# A nanobody against a putative gamma-glutamylcyclotransferase

Target, a putative gamma-glutamylcyclotransferase from Actinomycetota: MTAGLFVYGTLRFPAVLEVLLGRVPDLAPATATGWRVRALPGVVYPGLVADPESVAEGLLMTGLTAAERRLLDEYESDLYELVSLSLDDGRTAWAYAWKDATEPYDWDLARFTDHDLATYAEGCRLWRQAYDTT

Starting nanobody, numbered sequentially along the chain: QVQLQESGGGLVQPGGSLRLSCAASGSVKTIIKMGWYRQPPGKQREWVATISSRGRIEYADSVKGRFAISRDNAKNTVYLQMNDLKPEDTAVYYCNAIGRFGGSWGQGTQVTVSS

This is the structural model for those sequences.
């Protein structure tokens, strides 16, 4: 896997990456025209969906090892579909796109940061501990 | 997120058997590990058995050889077959699941082994 990973939601946070990977990979600001970051029913994490009139804001993650990439793919599980997309700077990246219904409104990054991030990161720690013993 | 419902508890004589079930619903595709824990009267919750999404099974020493954990993927259900039950197995048995959502617990099912 030579292409980077476009992260738009919970994986953009160093606190989450530290517990999942044990480090923060290289992250650089990136945007993807034709995509939108929506809230999802009943959960605090978002979904990326196609929307020709929108621009998704996120980060391009690079320098993942094969093992790290396998971990993130398992973490995202069957909930998301791995898709290839074009970033606005011309690079191609992979992204975890949502494949089910969304809320009719955009995901609120600031609210997640202020109200949900700490609890979410603790859940990621539990997930990583279970992953290590599978 | 994930909801867990235990069943199969009850009153049984020493040497008897019971089969516990734990049905998972909700975001079940994110589950990476499920297990059974128990809380004896007046004691802290203790681990009994786990089964991973890849099929790795582990048991606490106190139940090894008497209890068997298994999974039915089609029903998103794990089972605990408990044989040769002893009074010290008396406890509330809890199902646990770990996944994207973090951790989830059932309400518990009472197992009483009465001599």
């Amino acid at each position: 896997m030579t292409a980077g990973l476009f992260v738009y939601g919970t994986l953009r946070f160093p606190a989450v990456l530290e517990v999942l990977l044990g480090r923060v990979p290289d992250l650089a600001p990136a945007t993807a025209t034709g995509w939108r970051v929506r809230a999802l029913p009943g959960v605090v994490y978002p979904g990326l969906v196609a929307d020709p009139e929108s621009v998704a804001e996120g980060l391009l993650m690079t320098g993942l090892t094969a093992a790290e990439r396998r971990l993130l793919d398992e973490y995202e599980s069957d909930l998301y579909e791995l898709v290839s997309l074009s970033l606005d700077d011309g690079r191609t990246a992979w992204a975890y796109a949502w494949k089910d219904a969304t809320e009719p409104y955009d995901w609120d990054l600031a609210r997640f940061t202020d109200h949900d991030l700490a609890t979410y990161a603790e859940g990621c720690r539990l997930w990583r501990q279970a992953y290590d013993t599978t | 997120q994930v909801q867990l419902q235990e069943s199969g508890g009850g009153l049984v004589q020493p040497g008897g058997s019971l089969r516990l079930s734990c049905a998972a619903s909700g975001s079940v595709k994110t589950i990476i590990k499920m297990g059974w824990y128990r809380q004896p009267p007046g004691k802290q919750r203790e681990w009994v058995a786990t089964i991973s999404s890849r099929g790795r099974i582990e048991y606490a020493d106190s139940v090894k050889g008497r209890f068997a954990i298994s999974r039915d993927n089609a029903k998103n259900t794990v089972y605990l077959q408990m044989n040769d039950l002893k009074p010290e197995d008396t406890a509330v048995y809890y199902c646990n699941a770990i996944g994207r959502f973090g951790g989830s617990w059932g309400q518990g099912t009472q197992v009483t082994v009465s001599s």

All structures and binding changes here are computed predictions, and none is confirmed by measurement.

## CDR3 and CDR2 contacts

Problem: Is R100A predicted to make a better or a worse binder?

Solution: A far worse one. In CDR3, R100 forms a salt bridge with target E76, hydrogen-bonds to Y120 and lies against Y45 and Y75. Alanine is too short to replace these contacts, and the mutant has no reliable pose.

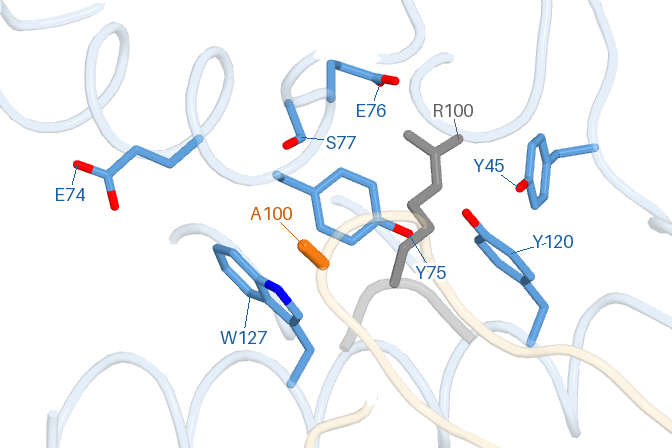
R100A near target Y45, Y75, E76 and Y120, with the old side chain gray, the new one orange and target residues blue. Only one of the repeated predictions is pictured each time, with dashes for its possible hydrogen bonds; some don't hold up in repeat predictions, and the text doesn't count them.

Problem: Is S52L expected to enhance or reduce affinity?

Solution: It is expected to reduce it sharply. S52 in CDR2 rests against target T134. The mutant cannot be placed with confidence, perhaps because leucine crowds that spot.

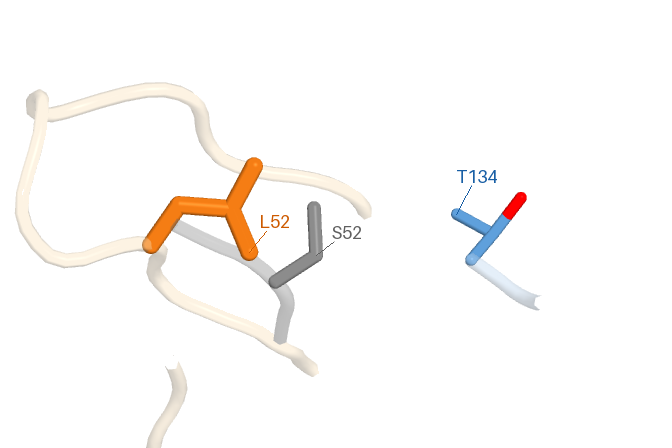
S52L beside target T134.

Problem: Does S53K sacrifice predicted binding strength?

Solution: No, predicted strength improves. Serine at this CDR2 position only grazes target E74, whereas the longer, positive lysine reaches D78 in a target loop and forms a salt bridge. This mutant becomes the baseline.

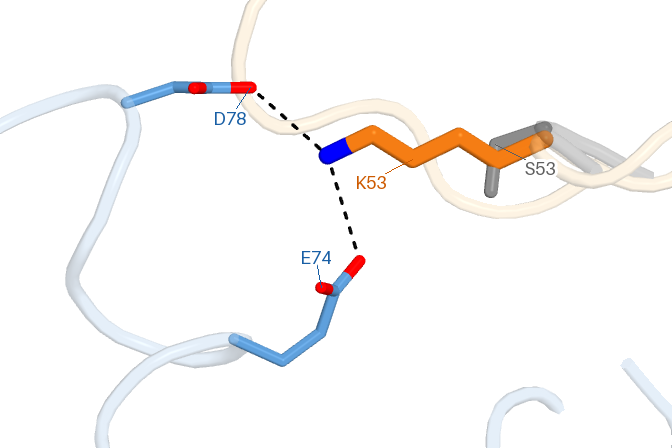
S53K with target E74 and D78.

## CDR1 and the target's C-terminal helix

Problem: What is the predicted binding consequence of K33F?

Solution: Decline, and a steep one. K33 in CDR1 touches target A130 and hydrogen-bonds to T133. Phenylalanine cannot make that bond, and no dependable pose emerges on this baseline.

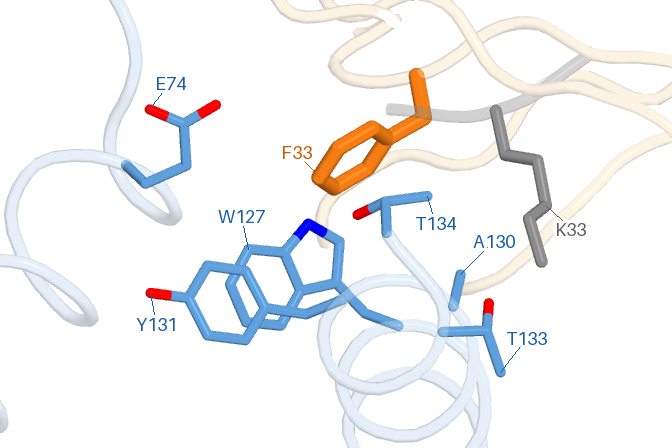
K33F near target W127, A130, Y131 and T133.

Problem: Does modelling make I32T a better or a worse binder?

Solution: A much worse one. I32 in CDR1 sits against W127, A130 and Y131, a largely nonpolar face of the target helix. Smaller, polar threonine probably covers it poorly, and its placement is uncertain.

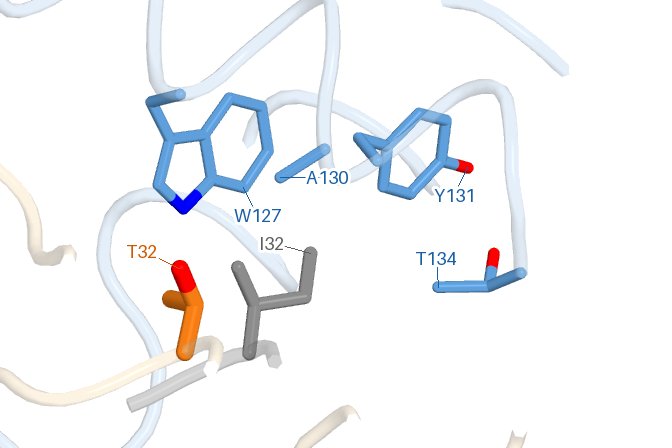
I32T facing target W127, A130 and Y131.

Problem: Should we expect I32M to raise or lower affinity?

Solution: Expect a large drop. Methionine is nonpolar, yet it too gives no trustworthy pose. Together, the two mutants suggest that this patch prefers isoleucine's particular size and branched shape.

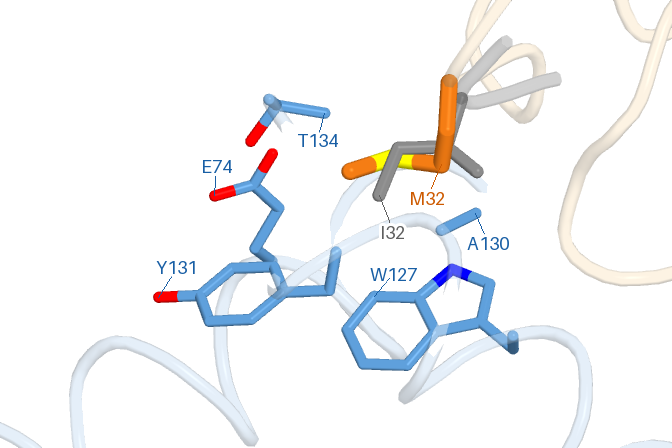
I32M facing target W127, A130 and Y131.

## CDR2 and the acidic patch

Problem: Does K53Y cost predicted binding strength?

Solution: Yes, predicted strength falls. Neutral tyrosine cannot keep the salt bridge to target D78, and the model settles on no convincing pose. Positive charge seems to be what this position contributes.

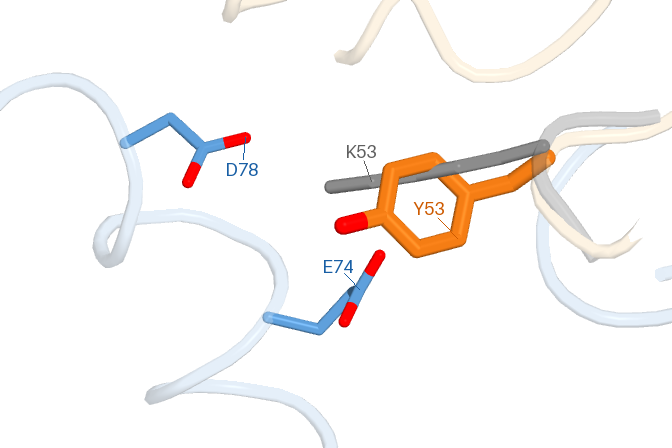
K53Y laid onto the baseline's pose, with target E74 and D78.

Problem: What verdict describes the predicted effect of R54Y on binding?

Solution: Improvement. In the current baseline, R54 in CDR2 merely brushes target T134. Tyrosine lies against both T134 and E74 and hydrogen-bonds to E74, apparently making better use of the space. Binder R56 also gains contact with T134, while I32 loses target A130. This mutant is the new baseline.

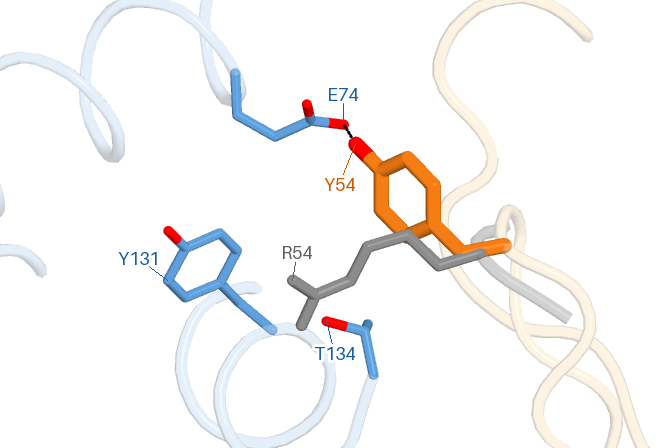
R54Y with target E74, Y131 and T134.

Problem: Is the binder predicted to be better or worse with Y54F?

Solution: Worse. Phenylalanine keeps the ring contacts with target E74 and T134 but loses the hydrogen bond to E74. Only the hydroxyl is removed, so that bond is the likely source of tyrosine's advantage.

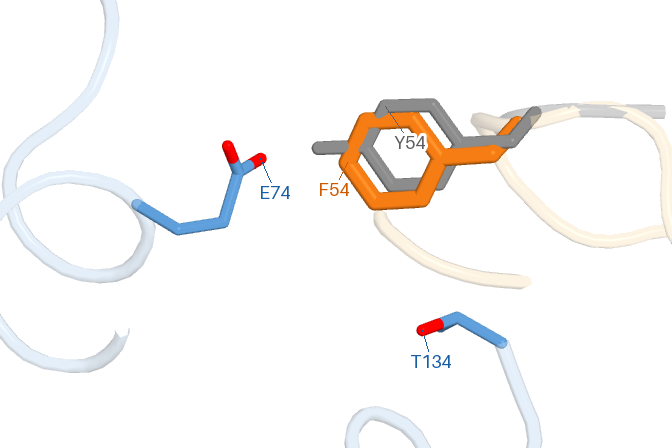
Y54F with target E74 and T134.

## CDR3 and CDR1 along the helical face

Problem: Is G102R expected to be affinity-enhancing or affinity-reducing?

Solution: It is expected to be strongly reducing. G102 in CDR3 skims target G123 and L126, and arginine does no more than skim T119 and G123. Binder F101 gains target V44 and Y120, and binder I32 trades T134 for A130, but R100 loses a hydrogen bond to target Y75. These mixed changes do not clearly explain so large a drop.

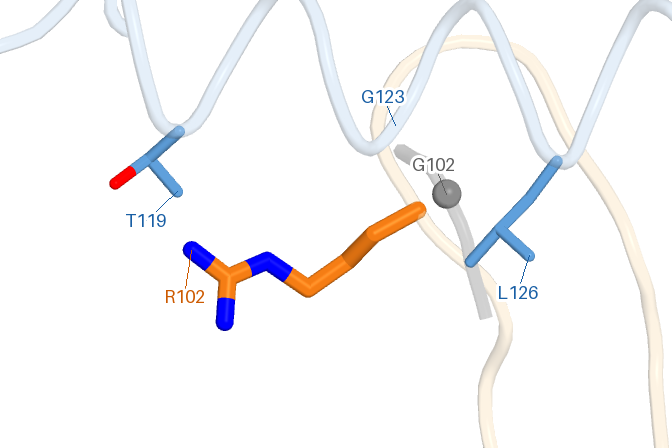
G102R near target T119, G123 and L126.

Problem: On the current baseline, does K33F sacrifice predicted binding strength?

Solution: No, predicted strength improves. Lysine's hydrogen bond to target T133 goes, but the ring keeps A130 and adds the aromatic W127 and Y131. Binder framework residue W47 now meets T133, binder T50 meets T134, and Y54 hydrogen-bonds to the target's E74 backbone. Meanwhile, binder K29, T30 and I32 lose target D78, L79 and Y131, respectively.

Only R54Y separates this baseline from the one where K33F fares badly, so the mutation's effect appears to depend on its surroundings. The mutant becomes the baseline.

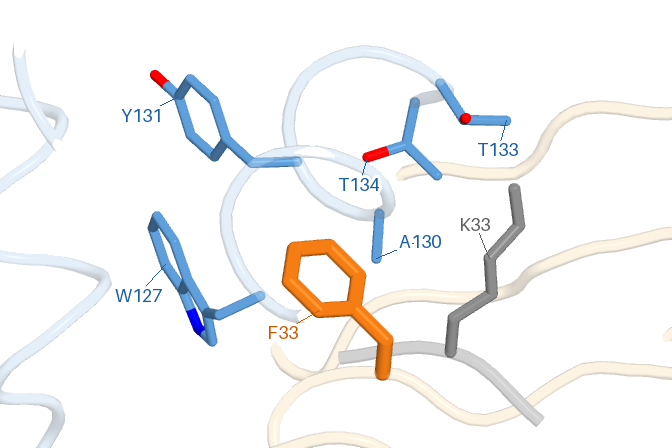
K33F with target W127, A130, Y131, T133 and T134.

Problem: Sum up the predicted binding consequence of R100Y.

Solution: Decline, by a wide margin. R100 now touches target Y80 as well as Y45 and Y75, and still bonds to E76 and Y120. Tyrosine offers bulk but no charge, and yields no credible pose. As with alanine, losing the E76 salt bridge is a plausible cause.

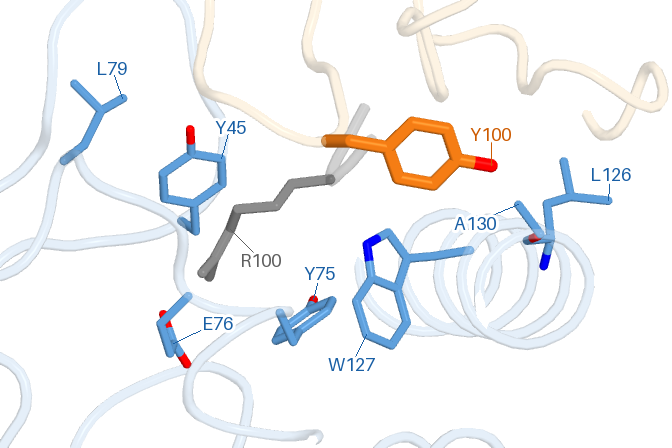
R100Y near target Y45, Y75 and E76.

## Across the three CDRs

Problem: Does R56K give a better or a worse binder in the prediction?

Solution: A far worse one. R56 in CDR2 forms a salt bridge with target E74, leans on T134 and hydrogen-bonds to its backbone. Lysine keeps the charge, but no firm pose results. Arginine's broad guanidinium group may be needed to engage both residues at once.

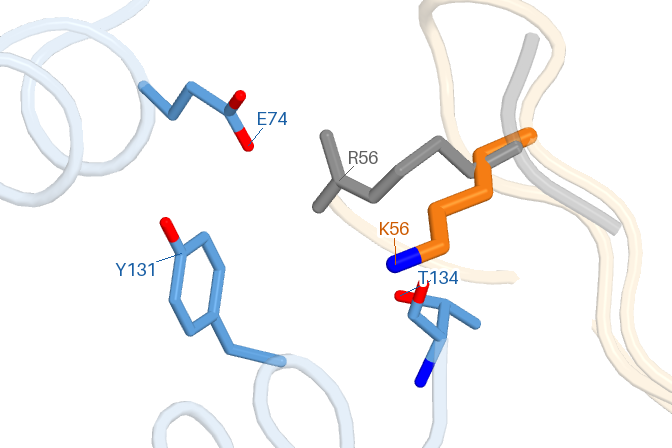
R56K laid onto the baseline's pose, with target E74, Y131 and T134.

Problem: Is G99N expected to strengthen or weaken affinity?

Solution: It is expected to weaken it greatly. G99 in CDR3 has only faint contact with target G123 and W127, and the mutant's pose is unresolved. There may be no room for a side chain, or the loop may need glycine's flexibility.

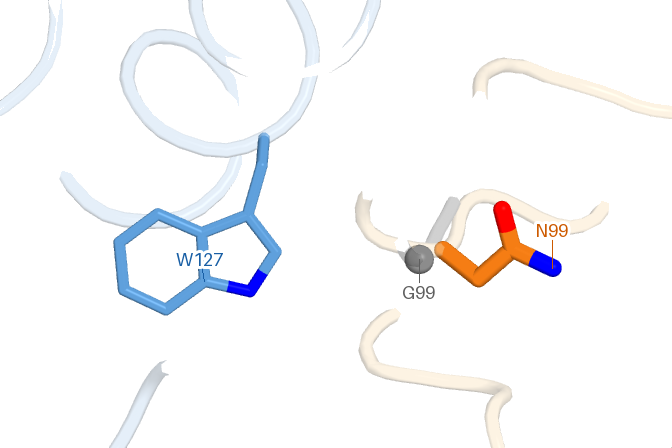
G99N beside target W127.

Problem: Does I98R give up predicted binding strength?

Solution: Yes, a great deal. I98 in CDR3 nestles against target L126 and W127. Arginine brings charge to this hydrophobic patch, which probably explains why the mutant cannot be positioned reliably.

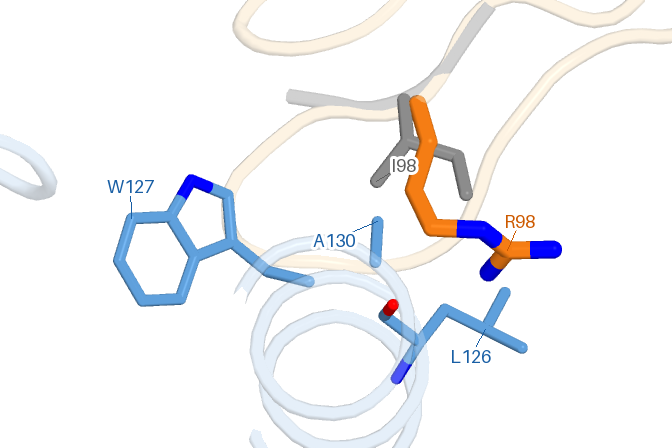
I98R laid onto the baseline's pose, with target L126, W127 and A130.

Problem: What does F33Q do to predicted binding?

Solution: Decline. Glutamine behaves like the original lysine, touching target A130 and hydrogen-bonding to T133 while giving up W127 and Y131. Binder T30 regains target L79, and I32 regains Y131 and T134. However, binder W47 and T50 lose their contacts, and Y54 loses its bond to the E74 backbone. On this baseline, aromatic packing seems worth more than the polar bond.

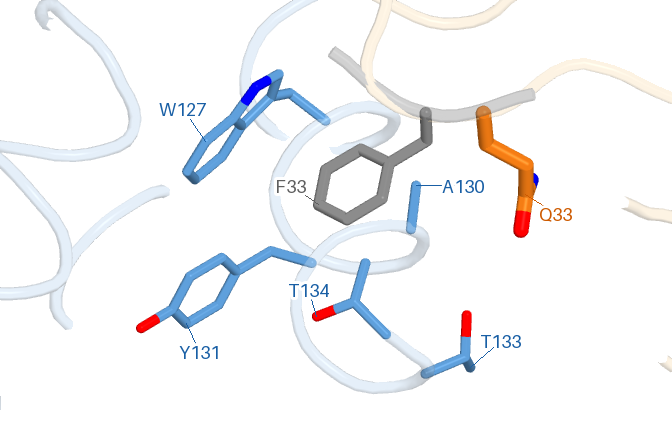
F33Q with target W127, A130, Y131, T133 and T134.

Problem: Is K29W predicted to produce a better or a worse binder?

Solution: A far worse one. K29 in CDR1 hardly reaches target L79, whereas tryptophan contacts target V43, L79 and W98. Binder F101 also gains target Y45 and Y120, but Y54 loses its hydrogen bond to the E74 backbone. That loss may contribute, though the contacts alone do not account for the size of the decline.

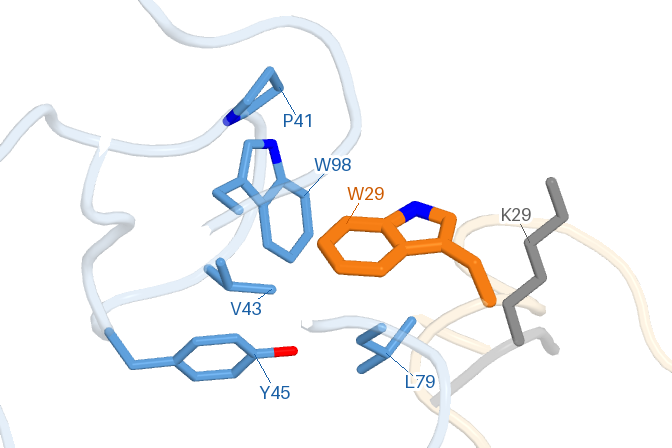
K29W with target V43, L79 and W98.

## The whole interface

The best design combines S53K, R54Y and K33F. It is predicted to bind far better than the starting nanobody, with moderate confidence in the modelled interface.

Final sequence: QVQLQESGGGLVQPGGSLRLSCAASGSVKTIIFMGWYRQPPGKQREWVATISKYGRIEYADSVKGRFAISRDNAKNTVYLQMNDLKPEDTAVYYCNAIGRFGGSWGQGTQVTVSS

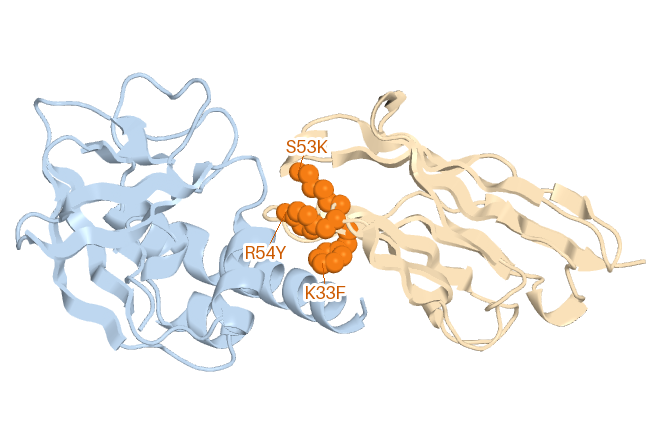
The final complex, with the target pale blue, the binder pale orange and the side chains that differ from the start as orange spheres.

Against the target's helical patch of L126, W127, A130 and Y131, the predictions favor nonpolar binder residues: isoleucine at 32 and 98, and phenylalanine at 33 when Y54 is present. Binder W47 and T50 extend this contact to target T133 and T134.

For the target's acidic residues, they favor specific partners: K53 for D78, the Y54 hydroxyl and R56 for E74, and R100 for E76 and the surrounding tyrosines.

They disfavor enlarging binder S52, G99 or G102, placing tryptophan at 29, putting charge at 98, and removing it at 53 or 100. Even the conservative mutations I32M, Y54F and R56K are predicted to weaken binding, so shape and hydrogen bonding appear to matter alongside charge and hydrophobicity.